Single mutations in a nanobody designed against a yippee-like protein

Target, a yippee-like protein from Dinophyceae (possibly one domain of it): MGRFFQRFYNDDEPVYCCAACGAHVAQYKDLLSTNFRGRTGNALLFNQVINVTAGPLEDSVMTTGLHTIRCLFCVVCEERVGWKYEVAFEEDQKYKEGRFILEEELLSSTVQGMN

Starting nanobody, 126 residues: QVQLVESGGGLVQAGGSLRLSCAASGNLYNIIETGWYRQTPGSQRELVATIFNFKRPGAGNTNYVDSVKGRFTISGDNAKNTVYLQMSSLKPEDTAVYYCNLLQATGGDGSAYRYWGQGTQVTVSS

The predicted pose of the binder on its target:
Amino acid sequence: MGRFFQRFYNDDEPVYCCAACGAHVAQYKDLLSTNFRGRTGNALLFNQVINVTAGPLEDSVMTTGLHTIRCLFCVVCEERVGWKYEVAFEEDQKYKEGRFILEEELLSSTVQGMN
Amino acid sequence: QVQLVESGGGLVQAGGSLRLSCAASGNLYNIIETGWYRQTPGSQRELVATIFNFKRPGAGNTNYVDSVKGRFTISGDNAKNTVYLQMSSLKPEDTAVYYCNLLQATGGDGSAYRYWGQGTQVTVSS
């Protein structure tokens, strides 16, 4: 178990958790947009996430152009939860760089945060 | 269509304070971020402060460039569709045209459009 990397958010803020194991992965206050799509359906753009590891760089051709991304995996259960945008090649897409997508179906949708 | 109107600029002595306002109007759905940039002649616009989706209840995390941390505060008033930049301890190097901007998601594919105001001059004299 990778508990050395497992962090917890405070319980005074709504949190998102890995659907498979309950590890905290993001806070509601870091949510930027609910207006995204991923492989499993709706996806959420976040400014920061925790308790994930990033996979290798991958090129991805999206409807908005070429991107370089890294898939994200839960540090506790190793399930894929989304991706990180590393490079957006179109100028109007560069706002995504350094930001994170978590796929809504791979998260718990109603979580009372607690540490 | 979104319109942004800045106000609150002017001349101020070093060490003084100003509050900039950015009133937004039009179709204000799906806002990713709102913020302030500034520009001096001959330079590119520089990010000053960002507030994330000030329209969404419970959101509003903020970000600042290092040179203004502790001196400037960005905030939003959802009821008035207005974002503020409270500037304190002003320095001559803060002299610039300040631009409000708003980034709006326009589709589920990550498409977005960034709107700009016309700018307001801030001049800090020593």

Residues are numbered sequentially along each chain, not by an antibody numbering scheme. All structures and effects described here were computed and may not hold for real binding.

The site comprised the target's helical residues Tyr28 to Asp30, Gln93, Tyr95 and Lys96, its strand residue Arg99, and loop residues including Leu31, Leu32, Asn35, Arg37, Asn47, Thr63 and Thr64. In the starting design, the nanobody's Ile32, Leu103 and Ala112 gathered around target Tyr95, and its Glu33 formed a salt bridge with target Arg99. CDR2 and framework Asn61 met the target around Tyr28 to Leu32, while the glycine-rich CDR3 made hydrogen bonds largely through its backbone. Each variant carried one nanobody mutation and was compared with the current lead, initially the starting design.

Gly110 to Arg, in CDR3, was predicted to be damaging. The glycine backbone had hydrogen-bonded to target Tyr95. Arginine kept that bond and reached target Asn35, Phe36 and Gln93, while neighboring Ser111 engaged target Asp92 and Gln93. However, Gly107 lost its bond to target Asn35, and Asp109 left target Thr63 and Thr64. The long side chain seemingly rearranged the loop at a cost that its new contacts did not repay.

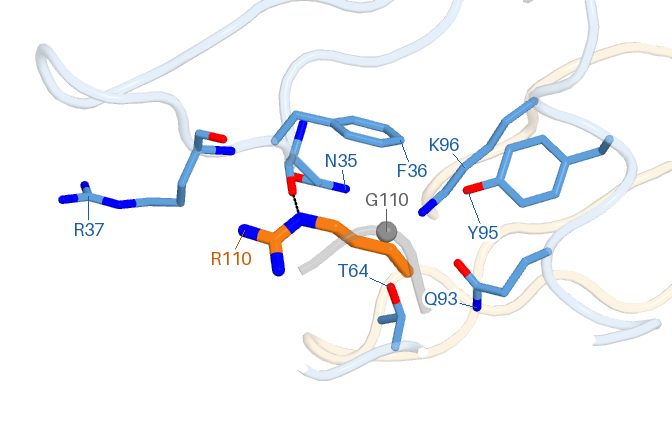
Gly110 to Arg near target Asn35, Phe36, Gln93 and Tyr95, with the old side chain gray, the new one orange and target residues blue. Only one of the repeated predictions is pictured each time, with dashes for its possible hydrogen bonds; the description keeps to bonds found in a majority of the models.

Leu103 to Pro, also in CDR3, was predicted to be severely harmful. Leucine had rested against target Tyr95, and the variant could not be placed reliably on the target. Proline has a shorter reach, lacks an amide hydrogen and restricts the backbone, so it may have disturbed both this contact and the base of the loop.

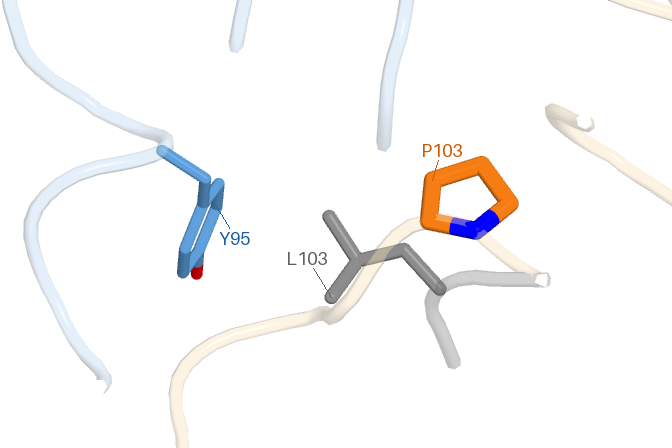
Leu103 to Pro beside target Tyr95, with the variant laid onto the earlier design's pose.

In CDR2, Phe52 to Leu was predicted to be harmful. Both side chains touched target Leu32 and Asn47, so the contacts alone did not explain the result. A broad, flat ring may cover this surface more closely than a smaller branched chain.

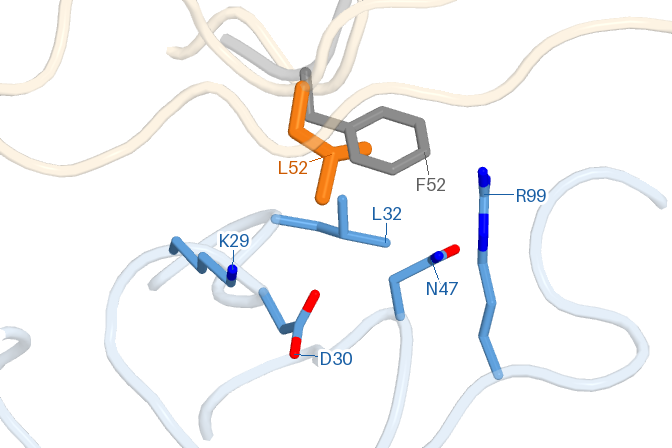
Phe52 to Leu near target Lys29, Asp30, Leu32, Asn47 and Arg99.

Gly107 to Ala, in CDR3, was predicted to be highly damaging. The glycine backbone had hydrogen-bonded to target Asn35, but adding just a methyl group left no dependable model of the complex. Glycine can adopt backbone angles unfavorable to other residues, and the loop may have needed such a turn here.

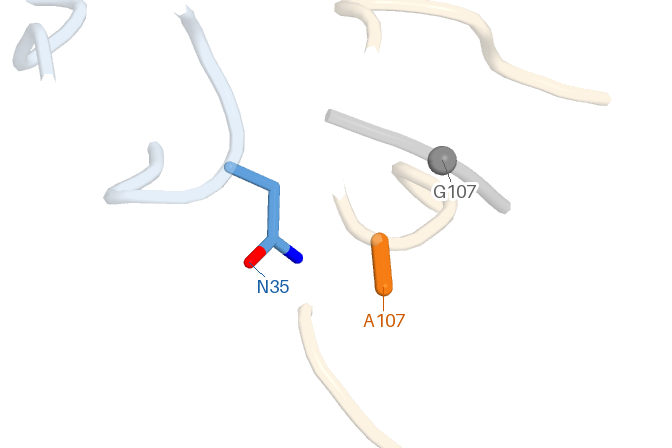
Gly107 to Ala beside target Asn35.

The CDR2 mutation Gly58 to Arg was predicted to be harmful. Glycine had only grazed target Tyr28 and Lys29, and arginine found no lasting partner. Asn61 gained a bond to the backbone of target Lys29, but Pro57 lost its bond to target Tyr28 and Gly107 its bond to target Asn35. The larger residue may have shifted the loop without offering a contact of its own.

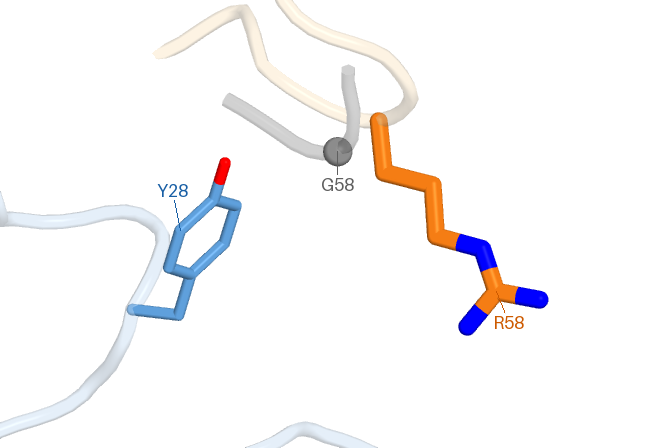
Gly58 to Arg near target Tyr28.

Gly107 to Leu was predicted to be very harmful. The backbone bond to target Asn35 gave way to an uncertain placement of the nanobody. As with alanine, this suggested that the position lacked either the room or the backbone geometry for a side chain.

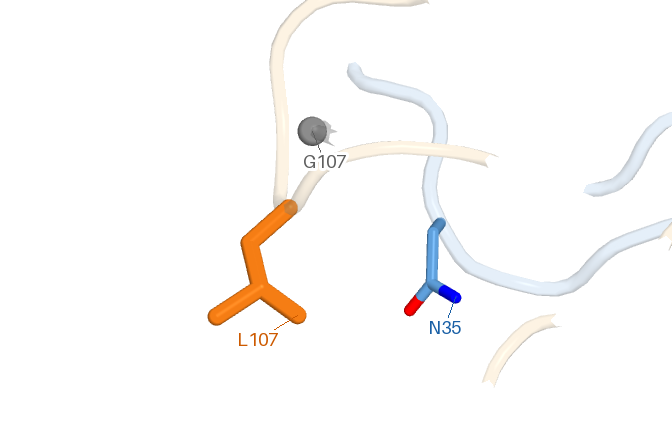
Gly107 to Leu beside target Asn35.

Thr34 to Ile, in CDR1, was predicted to be advantageous, and this variant became the current lead. Neither residue made sustained contact with the target. Elsewhere, Asn53 and Asn61 gained hydrogen bonds to the backbone of target Tyr28 and Lys29, respectively, and the Asp109 backbone bonded to target Lys96. Arg56 let go of target Leu31, and Pro57 lost its bond to target Tyr28. Isoleucine keeps threonine's branching but is larger and nonpolar, so it may have improved packing within the nanobody and thereby repositioned the loops.

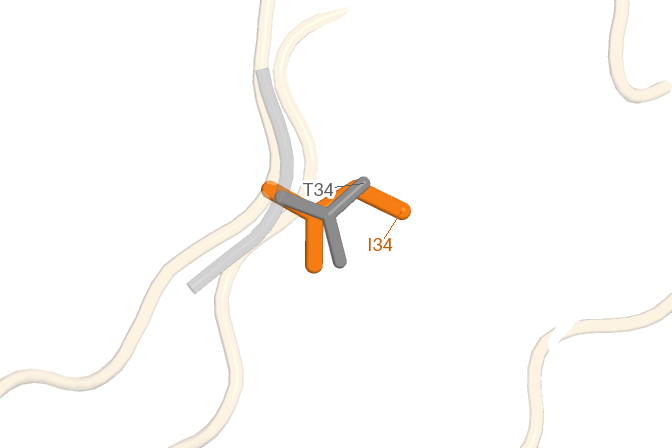
Thr34 to Ile, with no target residue close enough to be drawn.

On this new background, Ala112 to Leu in CDR3 was predicted to be severely damaging. Alanine had fitted against target Tyr95, whereas leucine yielded no credible arrangement of the pair. Although both are nonpolar, the space beside the tyrosine was probably too tight for the larger one.

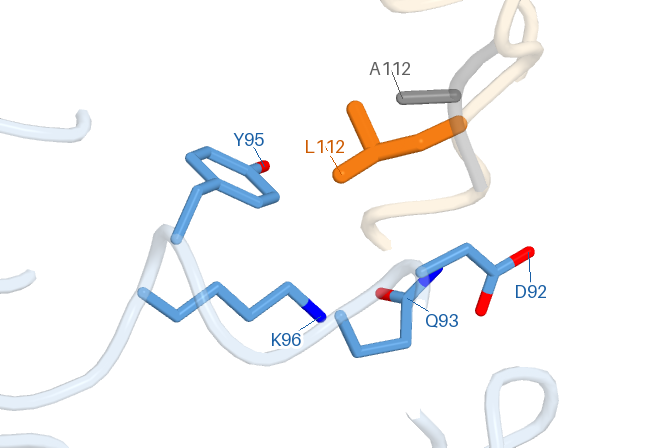
Ala112 to Leu near target Asp92, Gln93, Tyr95 and Lys96.

Arg56 to Tyr, in CDR2, was predicted to be tolerated, leaving the outcome about the same. Arginine had leaned on target Tyr28, and tyrosine touched both that residue and target Lys29. Meanwhile, the bonds from Asn61 to target Lys29 and from Asp109 to target Lys96 disappeared. Either a guanidinium group or an aromatic ring can lie against a tyrosine, so the positive charge appeared dispensable. The current lead retained arginine.

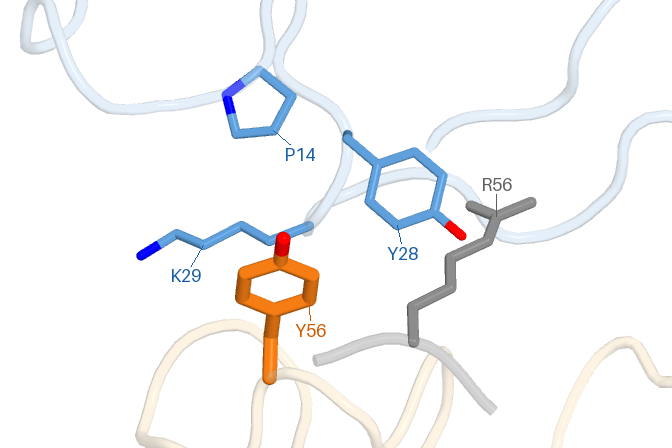
Arg56 to Tyr near target Pro14, Tyr28 and Lys29, with the old binder laid onto the new pose.

Gly107 to Asp was predicted to be strongly damaging. In the current lead, this glycine only brushed target Asn35, yet the variant had no well-defined position on the target. Small, bulky and charged replacements had now behaved alike, suggesting that glycine mattered more for loop shape than for direct contact.

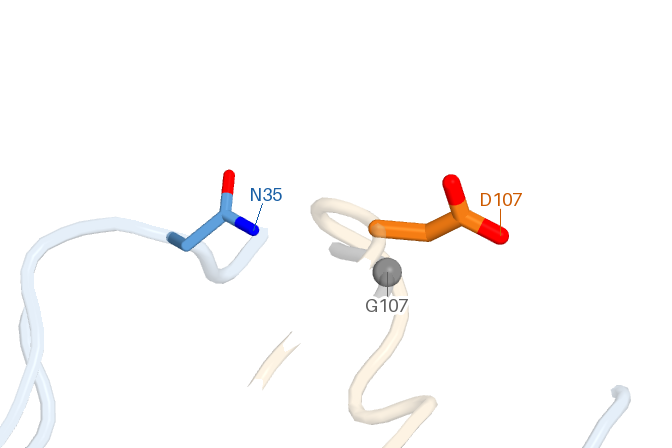
Gly107 to Asp beside target Asn35.

Phe52 to Asn was predicted to be very harmful. In the current lead, the ring spanned target Asp30, Leu31, Leu32 and Asn47. Asparagine reached only Leu32 of these, and Asp109 lost its bond to target Lys96. A short polar amide was probably a poor substitute for the ring's broad nonpolar face.

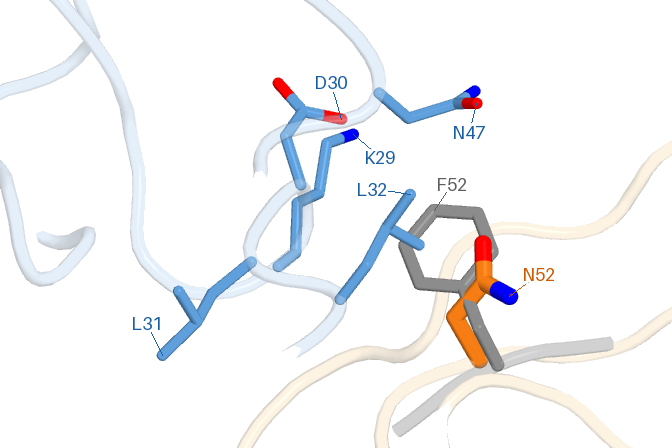
Phe52 to Asn near target Lys29, Asp30, Leu31, Leu32 and Asn47.

In CDR1, Ile32 to Phe was predicted to be highly damaging. Isoleucine had nestled against target Leu32 and Tyr95, and no trustworthy complex emerged with phenylalanine. The rigid ring may have been too large for a space that suited a branched aliphatic chain.

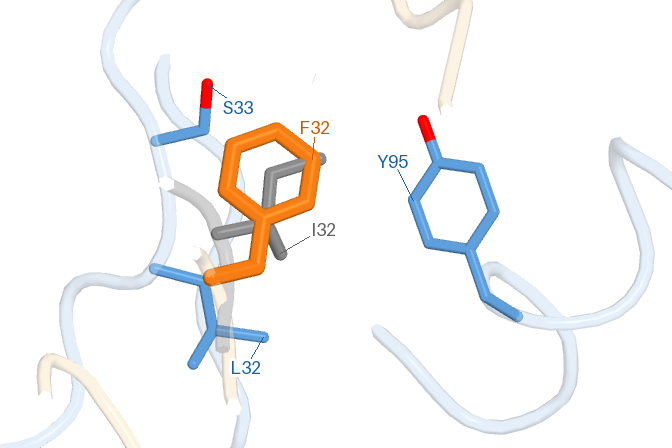
Ile32 to Phe near target Leu32, Ser33 and Tyr95.

Phe52 to Arg was predicted to be severely harmful. In place of the ring's contacts with target Asp30 to Leu32 and Asn47, the variant had no convincing fit. Although target Asp30 offered an opposite charge, arginine would also have brought its charge close to target Leu32 and Arg99, which was plausibly unfavorable.

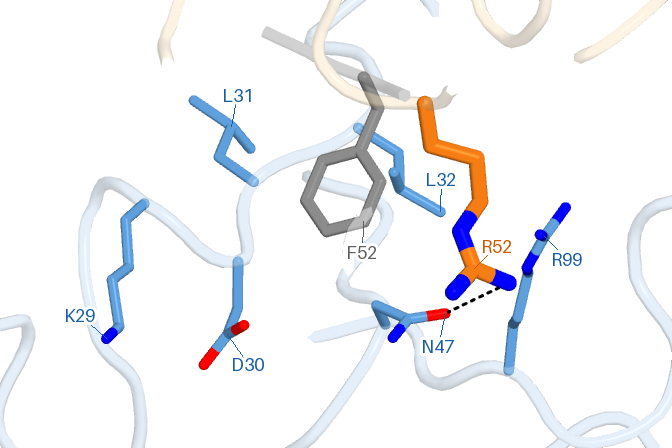
Phe52 to Arg near target Asp30, Leu31, Leu32, Asn47 and Arg99.

Phe52 to Ser was predicted to be strongly damaging. Of the surface the ring had covered, serine merely skimmed target Leu32. The bonds from Asn53 to target Tyr28 and from Asp109 to target Lys96 also vanished. So small a residue presumably left a gap that loosened the wider interface.

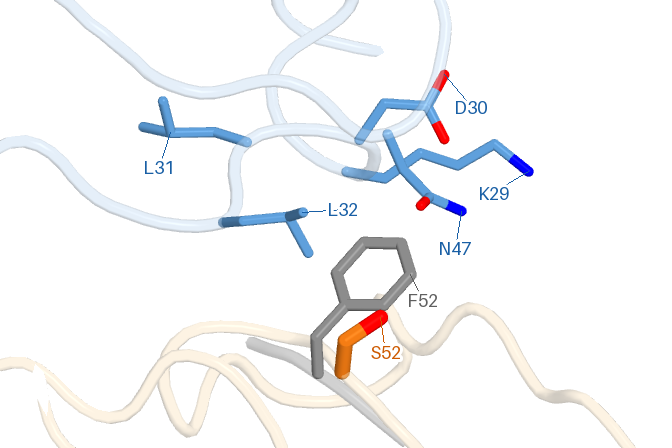
Phe52 to Ser near target Lys29, Asp30, Leu31, Leu32 and Asn47.

Phe52 to Met was predicted to be very damaging. Methionine retained target Leu32 and Asn47 but not Asp30 or Leu31. Arg56 regained contact with target Leu31, while Asn53 lost its bond to target Tyr28 and Asp109 its backbone bonds to target Thr64 and Lys96. Nonpolar character alone was apparently insufficient when the chain was narrow and flexible.

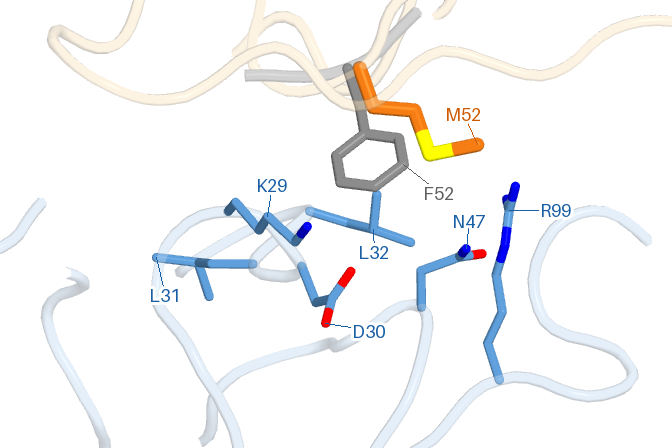
Phe52 to Met near target Asp30, Leu31, Leu32, Asn47 and Arg99.

Phe52 to Leu, now in the presence of Ile34, was again predicted to be harmful. Like methionine, leucine kept only target Leu32 and Asn47. Gly110 gained a backbone bond to target Asn35, but Asn53, Gly108 and Asp109 lost bonds to target Tyr28, Arg37 and Lys96, respectively. Leucine cost less than the other replacements, though the contacts did not explain its edge over methionine. The series pointed to a preference for the ring's size and shape.

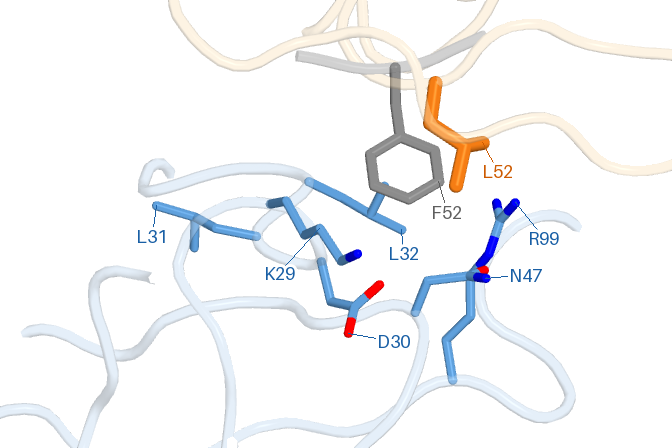
Phe52 to Leu on the Ile34 background, near target Asp30, Leu31, Leu32, Asn47 and Arg99.

Leu103 to Ile was predicted to be damaging. Both isomers touched target Tyr95, but Asp109 lost its backbone bonds to target Thr64 and Lys96. Moving the branch closer to the backbone may have altered the set of CDR3, a milder disturbance than that inferred for proline.

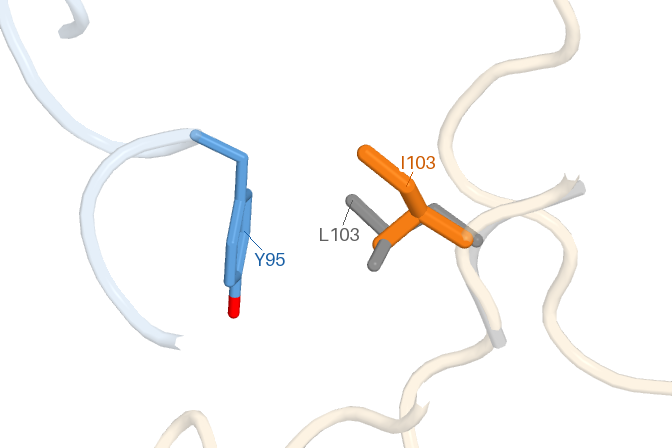
Leu103 to Ile beside target Tyr95.

Gly108 to Ser, in CDR3, was predicted to be helpful, and the mutation was carried forward. Serine preserved glycine's backbone hydrogen bond with the backbone of target Arg37 and also settled against that residue. The nanobody's Asn30 gained a bond to target Asn35, although Asp109 lost its backbone bonds to target Thr64 and Lys96. Unlike position 107, this position apparently had room for a small side chain, which may have added contact and steadied the loop.

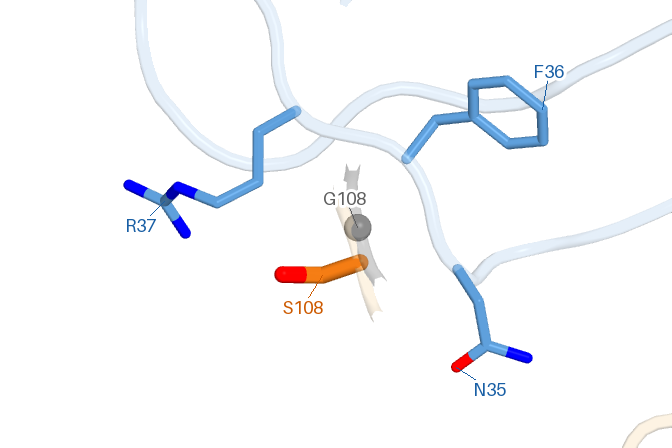
Gly108 to Ser near target Asn35, Phe36 and Arg37.

The best design overall combined Thr34 to Ile with Gly108 to Ser. It was predicted to be far better than the starting nanobody, although confidence in its modelled interface was only moderate.

Final nanobody: QVQLVESGGGLVQAGGSLRLSCAASGNLYNIIEIGWYRQTPGSQRELVATIFNFKRPGAGNTNYVDSVKGRFTISGDNAKNTVYLQMSSLKPEDTAVYYCNLLQATGSDGSAYRYWGQGTQVTVSS

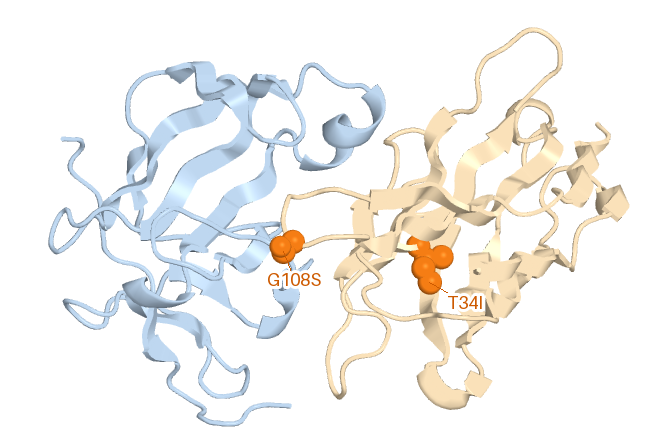
The whole final complex, with the target pale blue, the nanobody pale orange and the side chains that differ from the start as orange spheres.

Taken together, the predictions favored a binder that surrounded target Tyr95 with closely fitting aliphatic side chains, namely Ile32, Leu103 and the small Ala112, and laid the aromatic Phe52 across target Asp30 to Leu32 and Asn47. They also favored nonpolar Ile34 away from the interface, a small Ser108 against target Arg37, and glycine at nanobody positions 58, 107 and 110. Position 56 accepted arginine or tyrosine against target Tyr28. The final model included the salt bridge from Glu33 to target Arg99 and hydrogen bonds from Asn30, Asn53, Asn61 and Asp109, but these residues were never varied. The changes to avoid, according to the predictions, were extra bulk at nanobody positions 32 and 112, proline or isoleucine at 103, loss of the ring at 52, a side chain at 107, and arginine at 58 or 110.